Target, the lysine N-acyltransferase MbtK from an Actinomycetes bacterium: MTDLRMETFDPVRDVEELHAWVVADRARFWMMQDHTVDEVREIYTWLHEQPTHHVWWVVEGEQRVALLQDYLPEADEVGEHYPVRPGDLGVHLMLAEGGARRPGFTAEVAAFGLEWCFAQPEVQRLVVEPDARNDKALARATRMGFTLGDVVQLSTKPAQLGFLTRETYEAWRSLAKNASA

Starting design, a 75-residue minibinder: DEIIEFFKFVIRLIREFAKENPSLLSSSSFSSDTYDEAKEKFRELLKGFPLSEEERKNALNLFLYHQFGRPFPSN

Predicted complex (target, then binder):
């Protein structure tokens, strides 16, 4: 059992830390490396107010180890590029720089994120859209059980669609539980 | 849902705006000046539509999020 939990992102409290994360070299695919703190604040303050998009910190102990964003694909550009289904939830994940606390840690954080998303009973399928040039993100999605779909051209990036159904996730989780028993 | 249909409408405007203004939105030329210029130019585009003040605010901020704040997974 992991000691991971979610904490709601609060733009009044947290924007300076988020800015430090997005300007770091690890965040080159986040596409905000040259933004000022005020620009990040403007974007994320508004985003925080929307019922269609949510931002969360993943925390272990006292340390933030990842940022997770979830969103309704039908309220986002990606939803114009594939047939959105009821129960689709879009997800972005950014890991902390130097956040590899132990072997397998990044996989633990990703698995926690999936578990948290599917703990919401209305979620039937996760949708990811990493930059098609981000080989590490694509490899992680495949290892976590995502099936890769089309590459679609979004206004800011070539995006590799990936999908993970609840049924596939639950089958994998069941196998993992049996293997550890 | 009315907010989802509004966002779909605005996303289509954003996509057309990006086609008409590729150099303004290029990541290789990003600066606070181009951020501000893009913001103002999109605001002027929105004046061509019968939107409420709240709808104009939301459309502009959705534009900023999509063009300048869209997160991508890190390694």

The site combined an exposed target helix bearing Glu39, Glu42, Ile43 and Trp46, an acidic stretch from Glu74 to Glu80, and a region around Trp30, His92 and Leu93. The binder's three helices covered the first two, and its C-terminal tail reached the third. All structures and outcomes here were computed, and none was measured experimentally. Each mutant was built on, and compared with, the best design so far, called the reference.

## Mutant 1: I4L/R12S/Y65N

In the starting binder, Ile4 lay against target Glu74, Arg12 formed a salt bridge with target Glu80, and Tyr65 rested on target Ile43, Leu47 and His53. Predicted affinity decreased sharply. No reliable binding mode emerged, though losing both a charge pair and a broad aromatic surface could account for the drop.

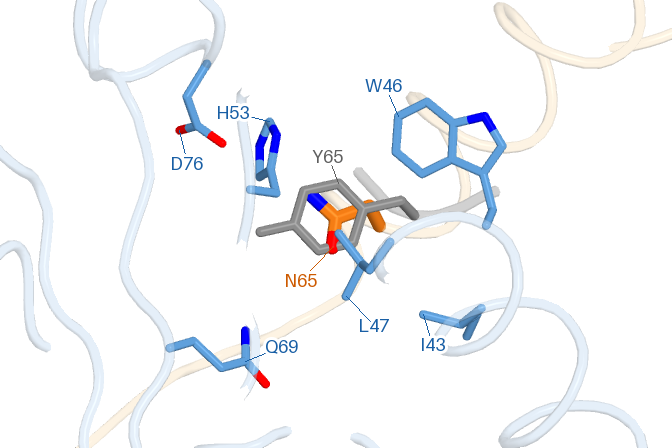
Y65N near target Ile43, Leu47 and His53, with the old side chain gray, the new one orange and target residues blue. In every panel, a dashed line is a polar contact in that particular model; the text follows the consensus of the predictions, so the two can differ.

## Mutant 2: I4A/H66Y/R70P

Besides Ile4, this mutant changed binder His66, which touched target Asp76 and Glu77, and binder Arg70, which paired with those acids and target Glu129. The combination was predicted to be strongly deleterious. Its placement was too uncertain to assign contacts, but proline could neither replace arginine's charge nor donate a backbone hydrogen bond.

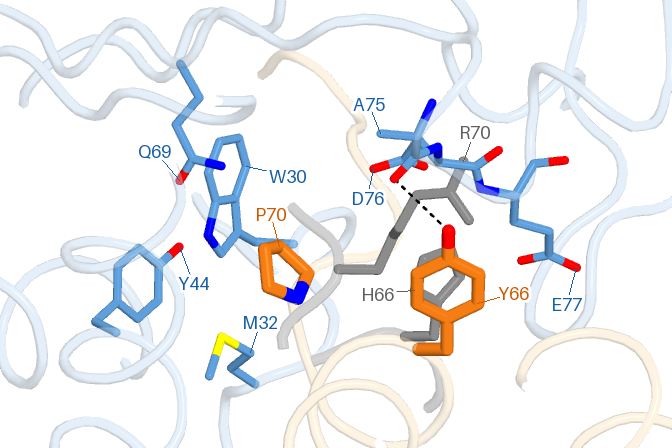
R70P and H66Y with target Trp30, Asp76 and Glu77.

## Mutant 3: I4E/F7M/I11L

These replacements ran along the binder's first helix, where Ile4 met target Glu74, Phe7 met target Trp46 and Ala75, and Ile11 met target Asp76 and Glu77. Predicted binding was much weaker, again without a dependable pose. Placing glutamate beside an acidic surface and removing an aromatic ring were both plausible costs.

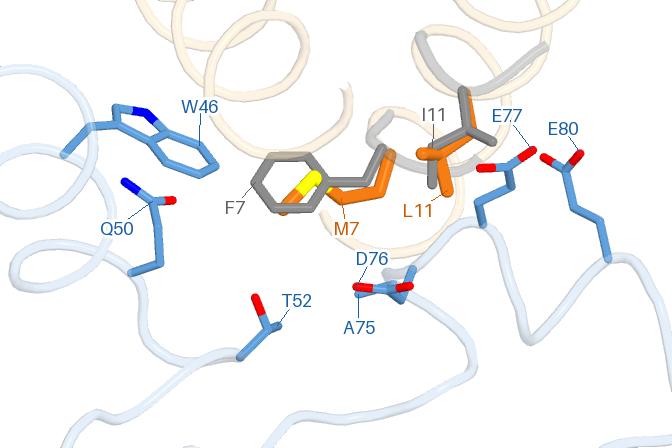
I11L and F7M with target Trp46, Ala75, Asp76 and Glu77.

## Mutant 4: I4T/F68W/P71E

Ile4 changed along with two binder tail residues: Phe68, which lay on target His35 and hydrogen-bonded to it through the backbone, and Pro71, which contacted target Trp30, Gln69 and His92. Predicted affinity decreased. Thr4 still reached target Glu74, but Trp68 found no stable partner and Glu71 only grazed target Lys157. Binder Arg70 also lost its salt bridge to target Asp76, suggesting that the tail had been dislodged.

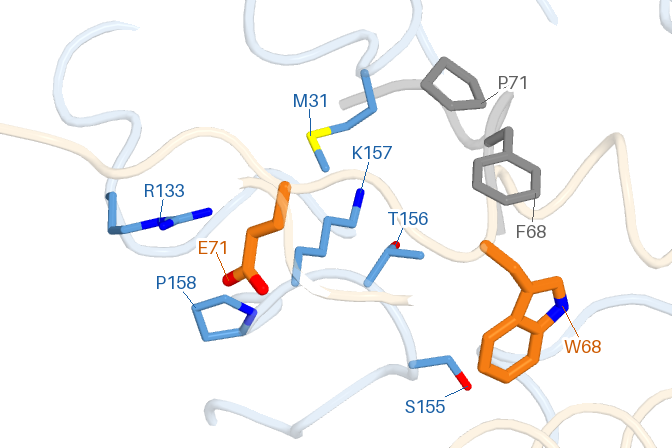
P71E and F68W near target Met31 and Lys157, with the old binder overlaid on the new pose.

## Mutant 5: S32E/P71Q/F72L

Binder Ser32 hydrogen-bonded to target Glu39, Pro71 sat by target Trp30, and Phe72 nestled among target Phe29, Trp30, Met31 and Lys157. These replacements were predicted to be deleterious. Gln71 stayed on Trp30, but Leu72 merely brushed its neighbours, and Glu32 brought negative charge close to Glu39. Repulsion and looser packing probably both contributed.

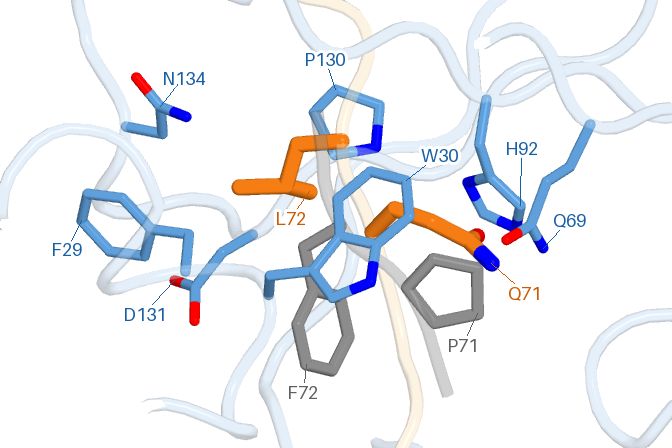
F72L and P71Q with target Phe29, Trp30, His92 and Pro130.

## Mutant 6: F7I/F30M/R70Y

Binder Phe7 leaned on target Trp46 and Ala75, Phe30 on target Asp34 and His35, and Arg70 paired with the target's acids. A large decrease in predicted affinity followed. The complex could not be modelled with confidence, so the lost rings and the lost charge all remained suspects.

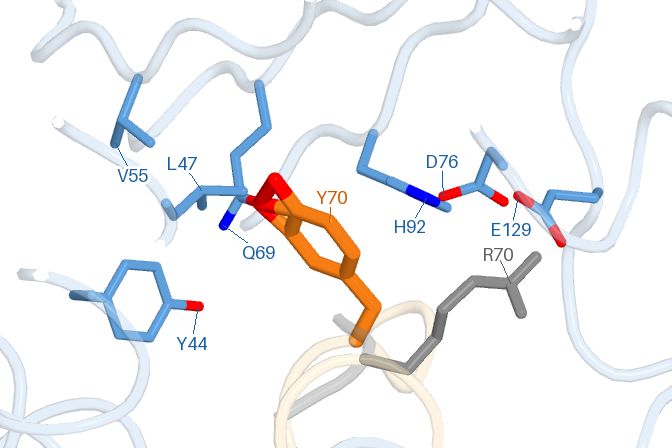
R70Y with target Gln69, Asp76, His92 and Glu129.

## Mutant 7: F7L/L62V/F72Y

Binder Phe7 and Leu62 shared target Trp46, while binder Phe72 lay by target Phe29, Trp30 and Met31. Despite the conservative chemistry, predicted binding was far weaker. Val62 kept Trp46, but Leu7 touched only target Ala75, and Tyr72 exchanged Trp30 for target Asp131. Reduced coverage of both tryptophans may have mattered, although it hardly explained so large a drop.

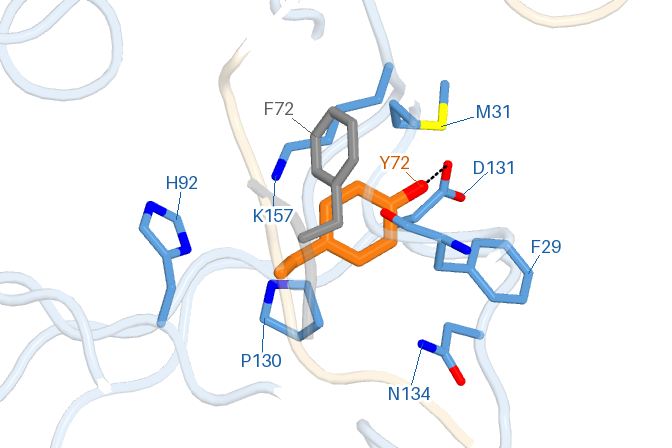
F72Y with target Phe29, Met31, Asp131 and Lys157.

## Mutant 8: K8A/I11F/R12K

Binder Lys8, Ile11 and Arg12 faced the target's acidic stretch, at Glu74, Asp76/Glu77 and Glu80 respectively. Predicted affinity decreased. Phe11 spread across more of this stretch, but Ala8 scarcely reached the target and Lys12 held no lasting contact. Binder Arg15 took over the Glu80 salt bridge, apparently without making up for those losses.

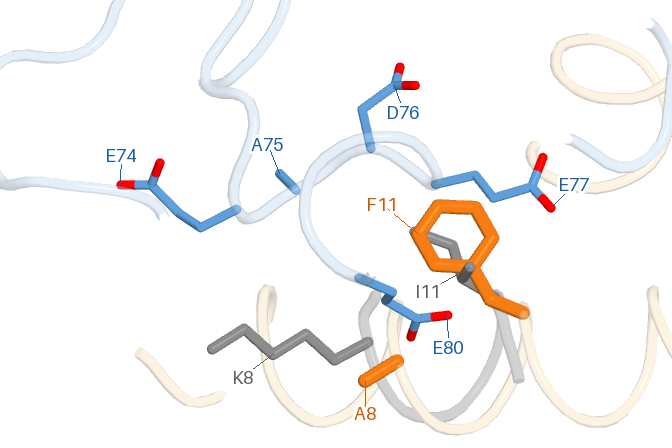
I11F and K8A against target Glu74, Asp76, Glu77 and Glu80.

## Mutant 9: S32Q/N61Y/F68T

Binder Ser32 hydrogen-bonded to target Glu39, Asn61 touched target Trp46, and Phe68 lay on target His35. This set was predicted to be beneficial, and it became the reference.

Gln32 kept the Glu39 bond and added one to the backbone of target Asp34. Tyr61 covered target Glu42 as well as Trp46, and Thr68 settled on target Met32. The tail also shifted, with binder Gly69 and Pro71 making backbone hydrogen bonds to target Trp30 and Leu93 respectively. A broader ring at 61 and a smaller residue at 68 may both have helped, but their effects were not separated.

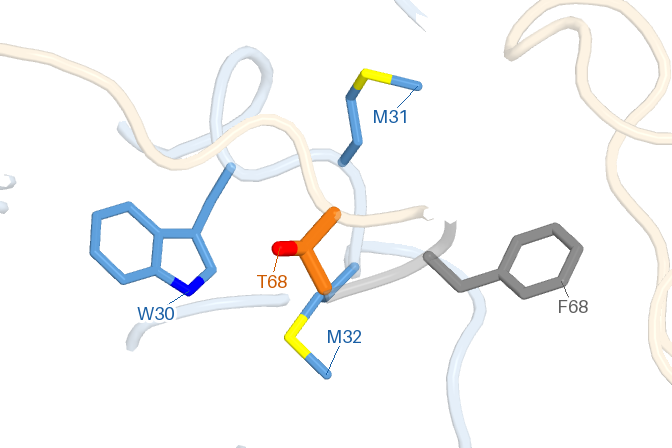
F68T with target Trp30, Met31 and Met32, with the old binder overlaid on the new pose.

## Mutant 10: I14L/Y61R/H66Y

In the new reference, binder Ile14 skimmed target Ser155, Tyr61 covered target Glu42 and Trp46, and His66 hydrogen-bonded to target Asp76 and the Glu77 backbone. Predicted binding became much weaker. Leu14 packed against Ser155 and Arg61 kept tyrosine's neighbours, but Tyr66 lost both of histidine's bonds, bonding instead to target Ala75 and Thr156. Several first-helix contacts vanished too, so the larger ring at 66 may have nudged the binder out of place.

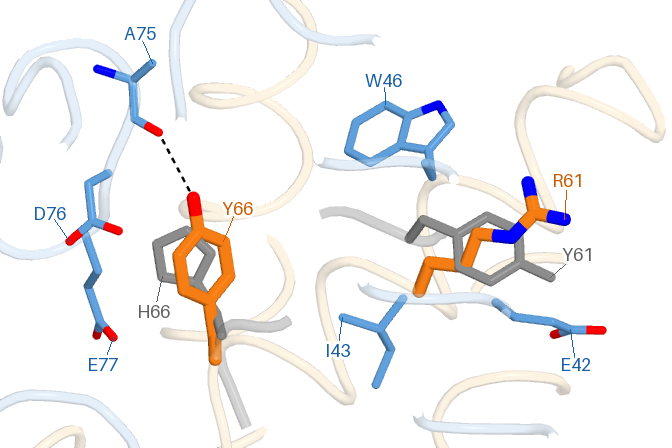
H66Y and Y61R with target Glu42, Trp46, Asp76 and Glu77.

## Mutant 11: R12Y/R70M/N75Q

Binder Arg12 paired with target Glu80. Binder Arg70 now lay on target His92, with a backbone hydrogen bond to it, and the terminal Asn75 made only glancing contacts. The replacements were predicted to be highly deleterious. Gln75 reached target Leu95, but Tyr12 had no steady partner and Met70 moved to target Trp30 and Tyr44. The backbone bonds of binder Gly69 and Pro71 disappeared, suggesting that Arg70 had helped position the tail.

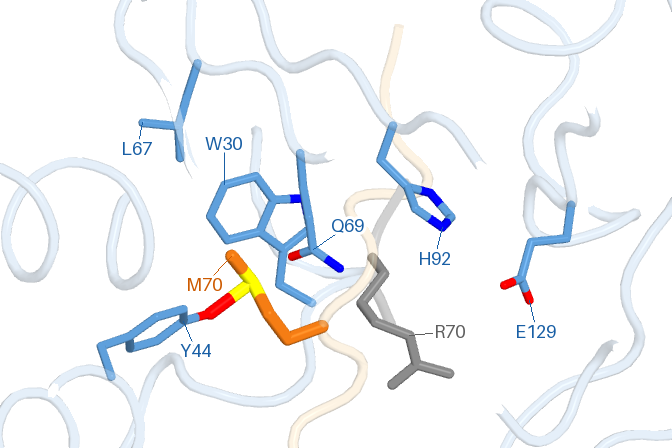
R70M with target Trp30, Tyr44, His92 and Glu129.

## Mutant 12: Q32S/P71N/P73L

Binder Gln32 hydrogen-bonded to target Asp34 and Glu39. Binder Pro71 touched target Phe29 and Trp30 and bonded to the Leu93 backbone, while Pro73 rested on target Leu93 and Leu95. Predicted affinity increased, making this mutant the reference.

The restored Ser32 kept only the Glu39 bond. Asn71 preserved proline's contacts, reached target Pro130 and hydrogen-bonded to the target Asp131 backbone. Leu73 made a backbone bond with Leu93 and packed against it and target Ala137 and Arg140. Binder Phe72 now occupied a hydrophobic pocket. Proline lacks a backbone NH and restricts chain shape, so removing two probably let the tail fit more closely along the target's strand.

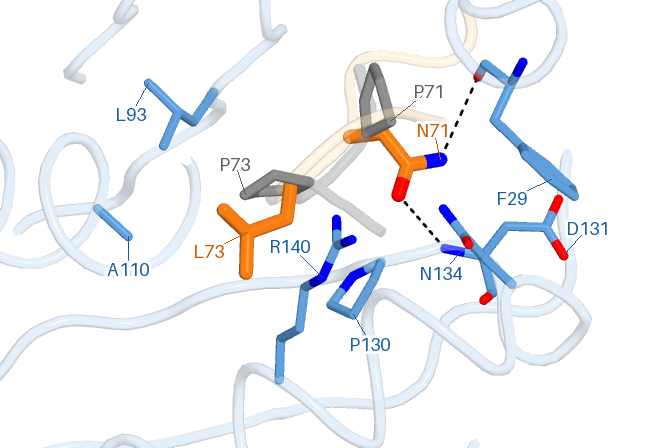
P71N and P73L with target Phe29, Leu93, Pro130, Asp131 and Arg140.

## Mutant 13: S29N/T68F/G69E

Binder Ser29 had no regular target partner, Thr68 touched target Met32, and Gly69 made backbone hydrogen bonds to target Trp30 and Lys157. Predicted binding was weaker. Asn29 remained free and Phe68 added target Ile43, but Glu69 lost both bonds and lay against target His92. Binder Arg70 also lost a salt bridge with target Glu129. Glycine's flexibility may have been important here.

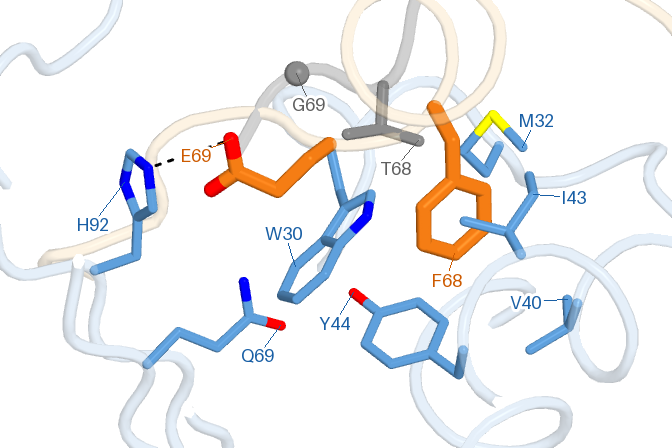
T68F and G69E with target Trp30, Met32, Ile43 and His92.

## Mutant 14: S29N/G69E/F72K

The same replacements at binder positions 29 and 69 were joined by one at Phe72, which filled the pocket of target Val91, Leu93, Val128, Pro130, Ala141 and Phe146. Predicted affinity decreased greatly. Asn29 stayed unengaged and Glu69 made only faint contact. Lys72 lay outside the pocket on target Trp30 and His92, though it made backbone bonds with target Leu93 and Met94. Burying a charge is costly, which likely explained the vacated pocket and part of the drop.

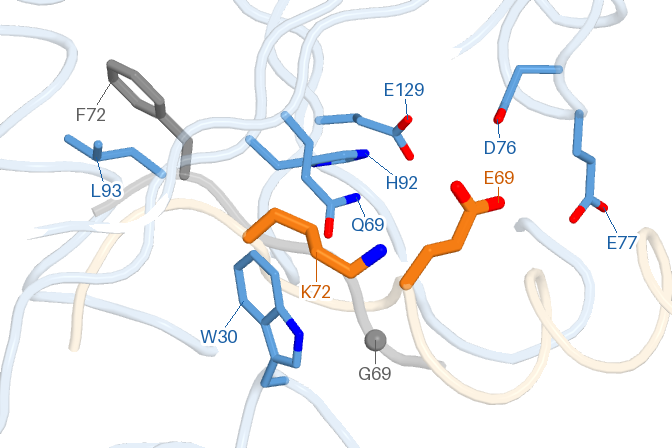
F72K and G69E with target Trp30, His92, Leu93 and Glu129.

## Mutant 15: S28G/D36Q/G69E

Binder Ser28 had no persistent contact, Asp36 sat near the like-charged target Glu39, and Gly69 bonded to target Trp30 and Lys157. The net effect was predicted to be deleterious. Gly28 brushed target Met31, and Gln36 turned the repulsion into a hydrogen bond. Glu69 kept the Trp30 bond but lost the Lys157 one. Shared by three mutants with weaker predicted binding, G69E was the likeliest cause, although it was never tested alone.

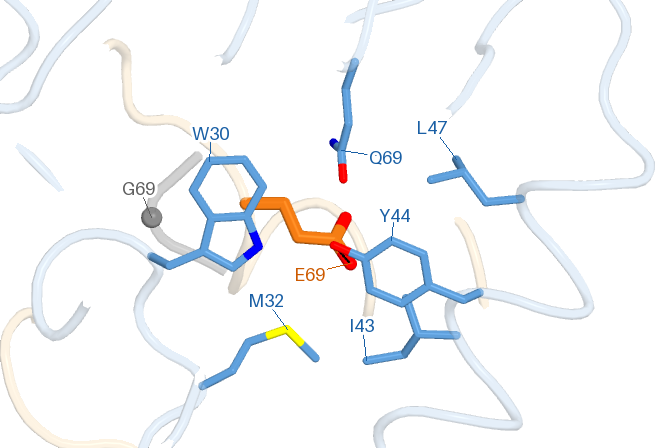
G69E with target Trp30, Met32 and Ile43, with the old binder overlaid on the new pose.

## The final design

Mutant 12 was the best overall: DEIIEFFKFVIRLIREFAKENPSLLSSSSFSSDTYDEAKEKFRELLKGFPLSEEERKNALYLFLYHQTGRNFLSN

It differed from the start by N61Y/F68T/P71N/P73L, and had a confidently modelled interface and far stronger predicted binding.

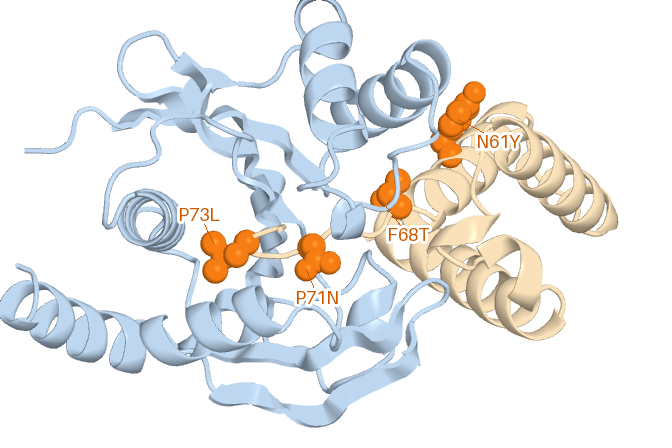
The final complex, with the target pale blue, the binder pale orange and side chains that differ from the start shown as orange spheres.

## What the target wanted

Replacements always came in threes, so preferences at single positions remained inferences. On the binder's helices, the predictions favored aromatic Phe7, Tyr61 and Tyr65, together with Leu62, over the target surface around Ile43, Trp46 and Leu47. Target Asp76, Glu77 and Glu80 suited a compact hydrogen-bonding histidine at binder position 66 and an arginine at 12, while target Glu39 suited a neutral donor at 32.

In the binder's tail, they favored a small threonine at 68, glycine at 69, arginine at 70 near target Glu129, and asparagine at 71 to reach the target backbone. Phenylalanine at 72 filled the hydrophobic pocket, and leucine at 73 offered both packing and backbone pairing with target Leu93.

The predictions argued against adding acids at binder positions 4, 32, 69 and 71, putting larger rings at 66 and 68, and giving up Phe7, Arg70 or Phe72.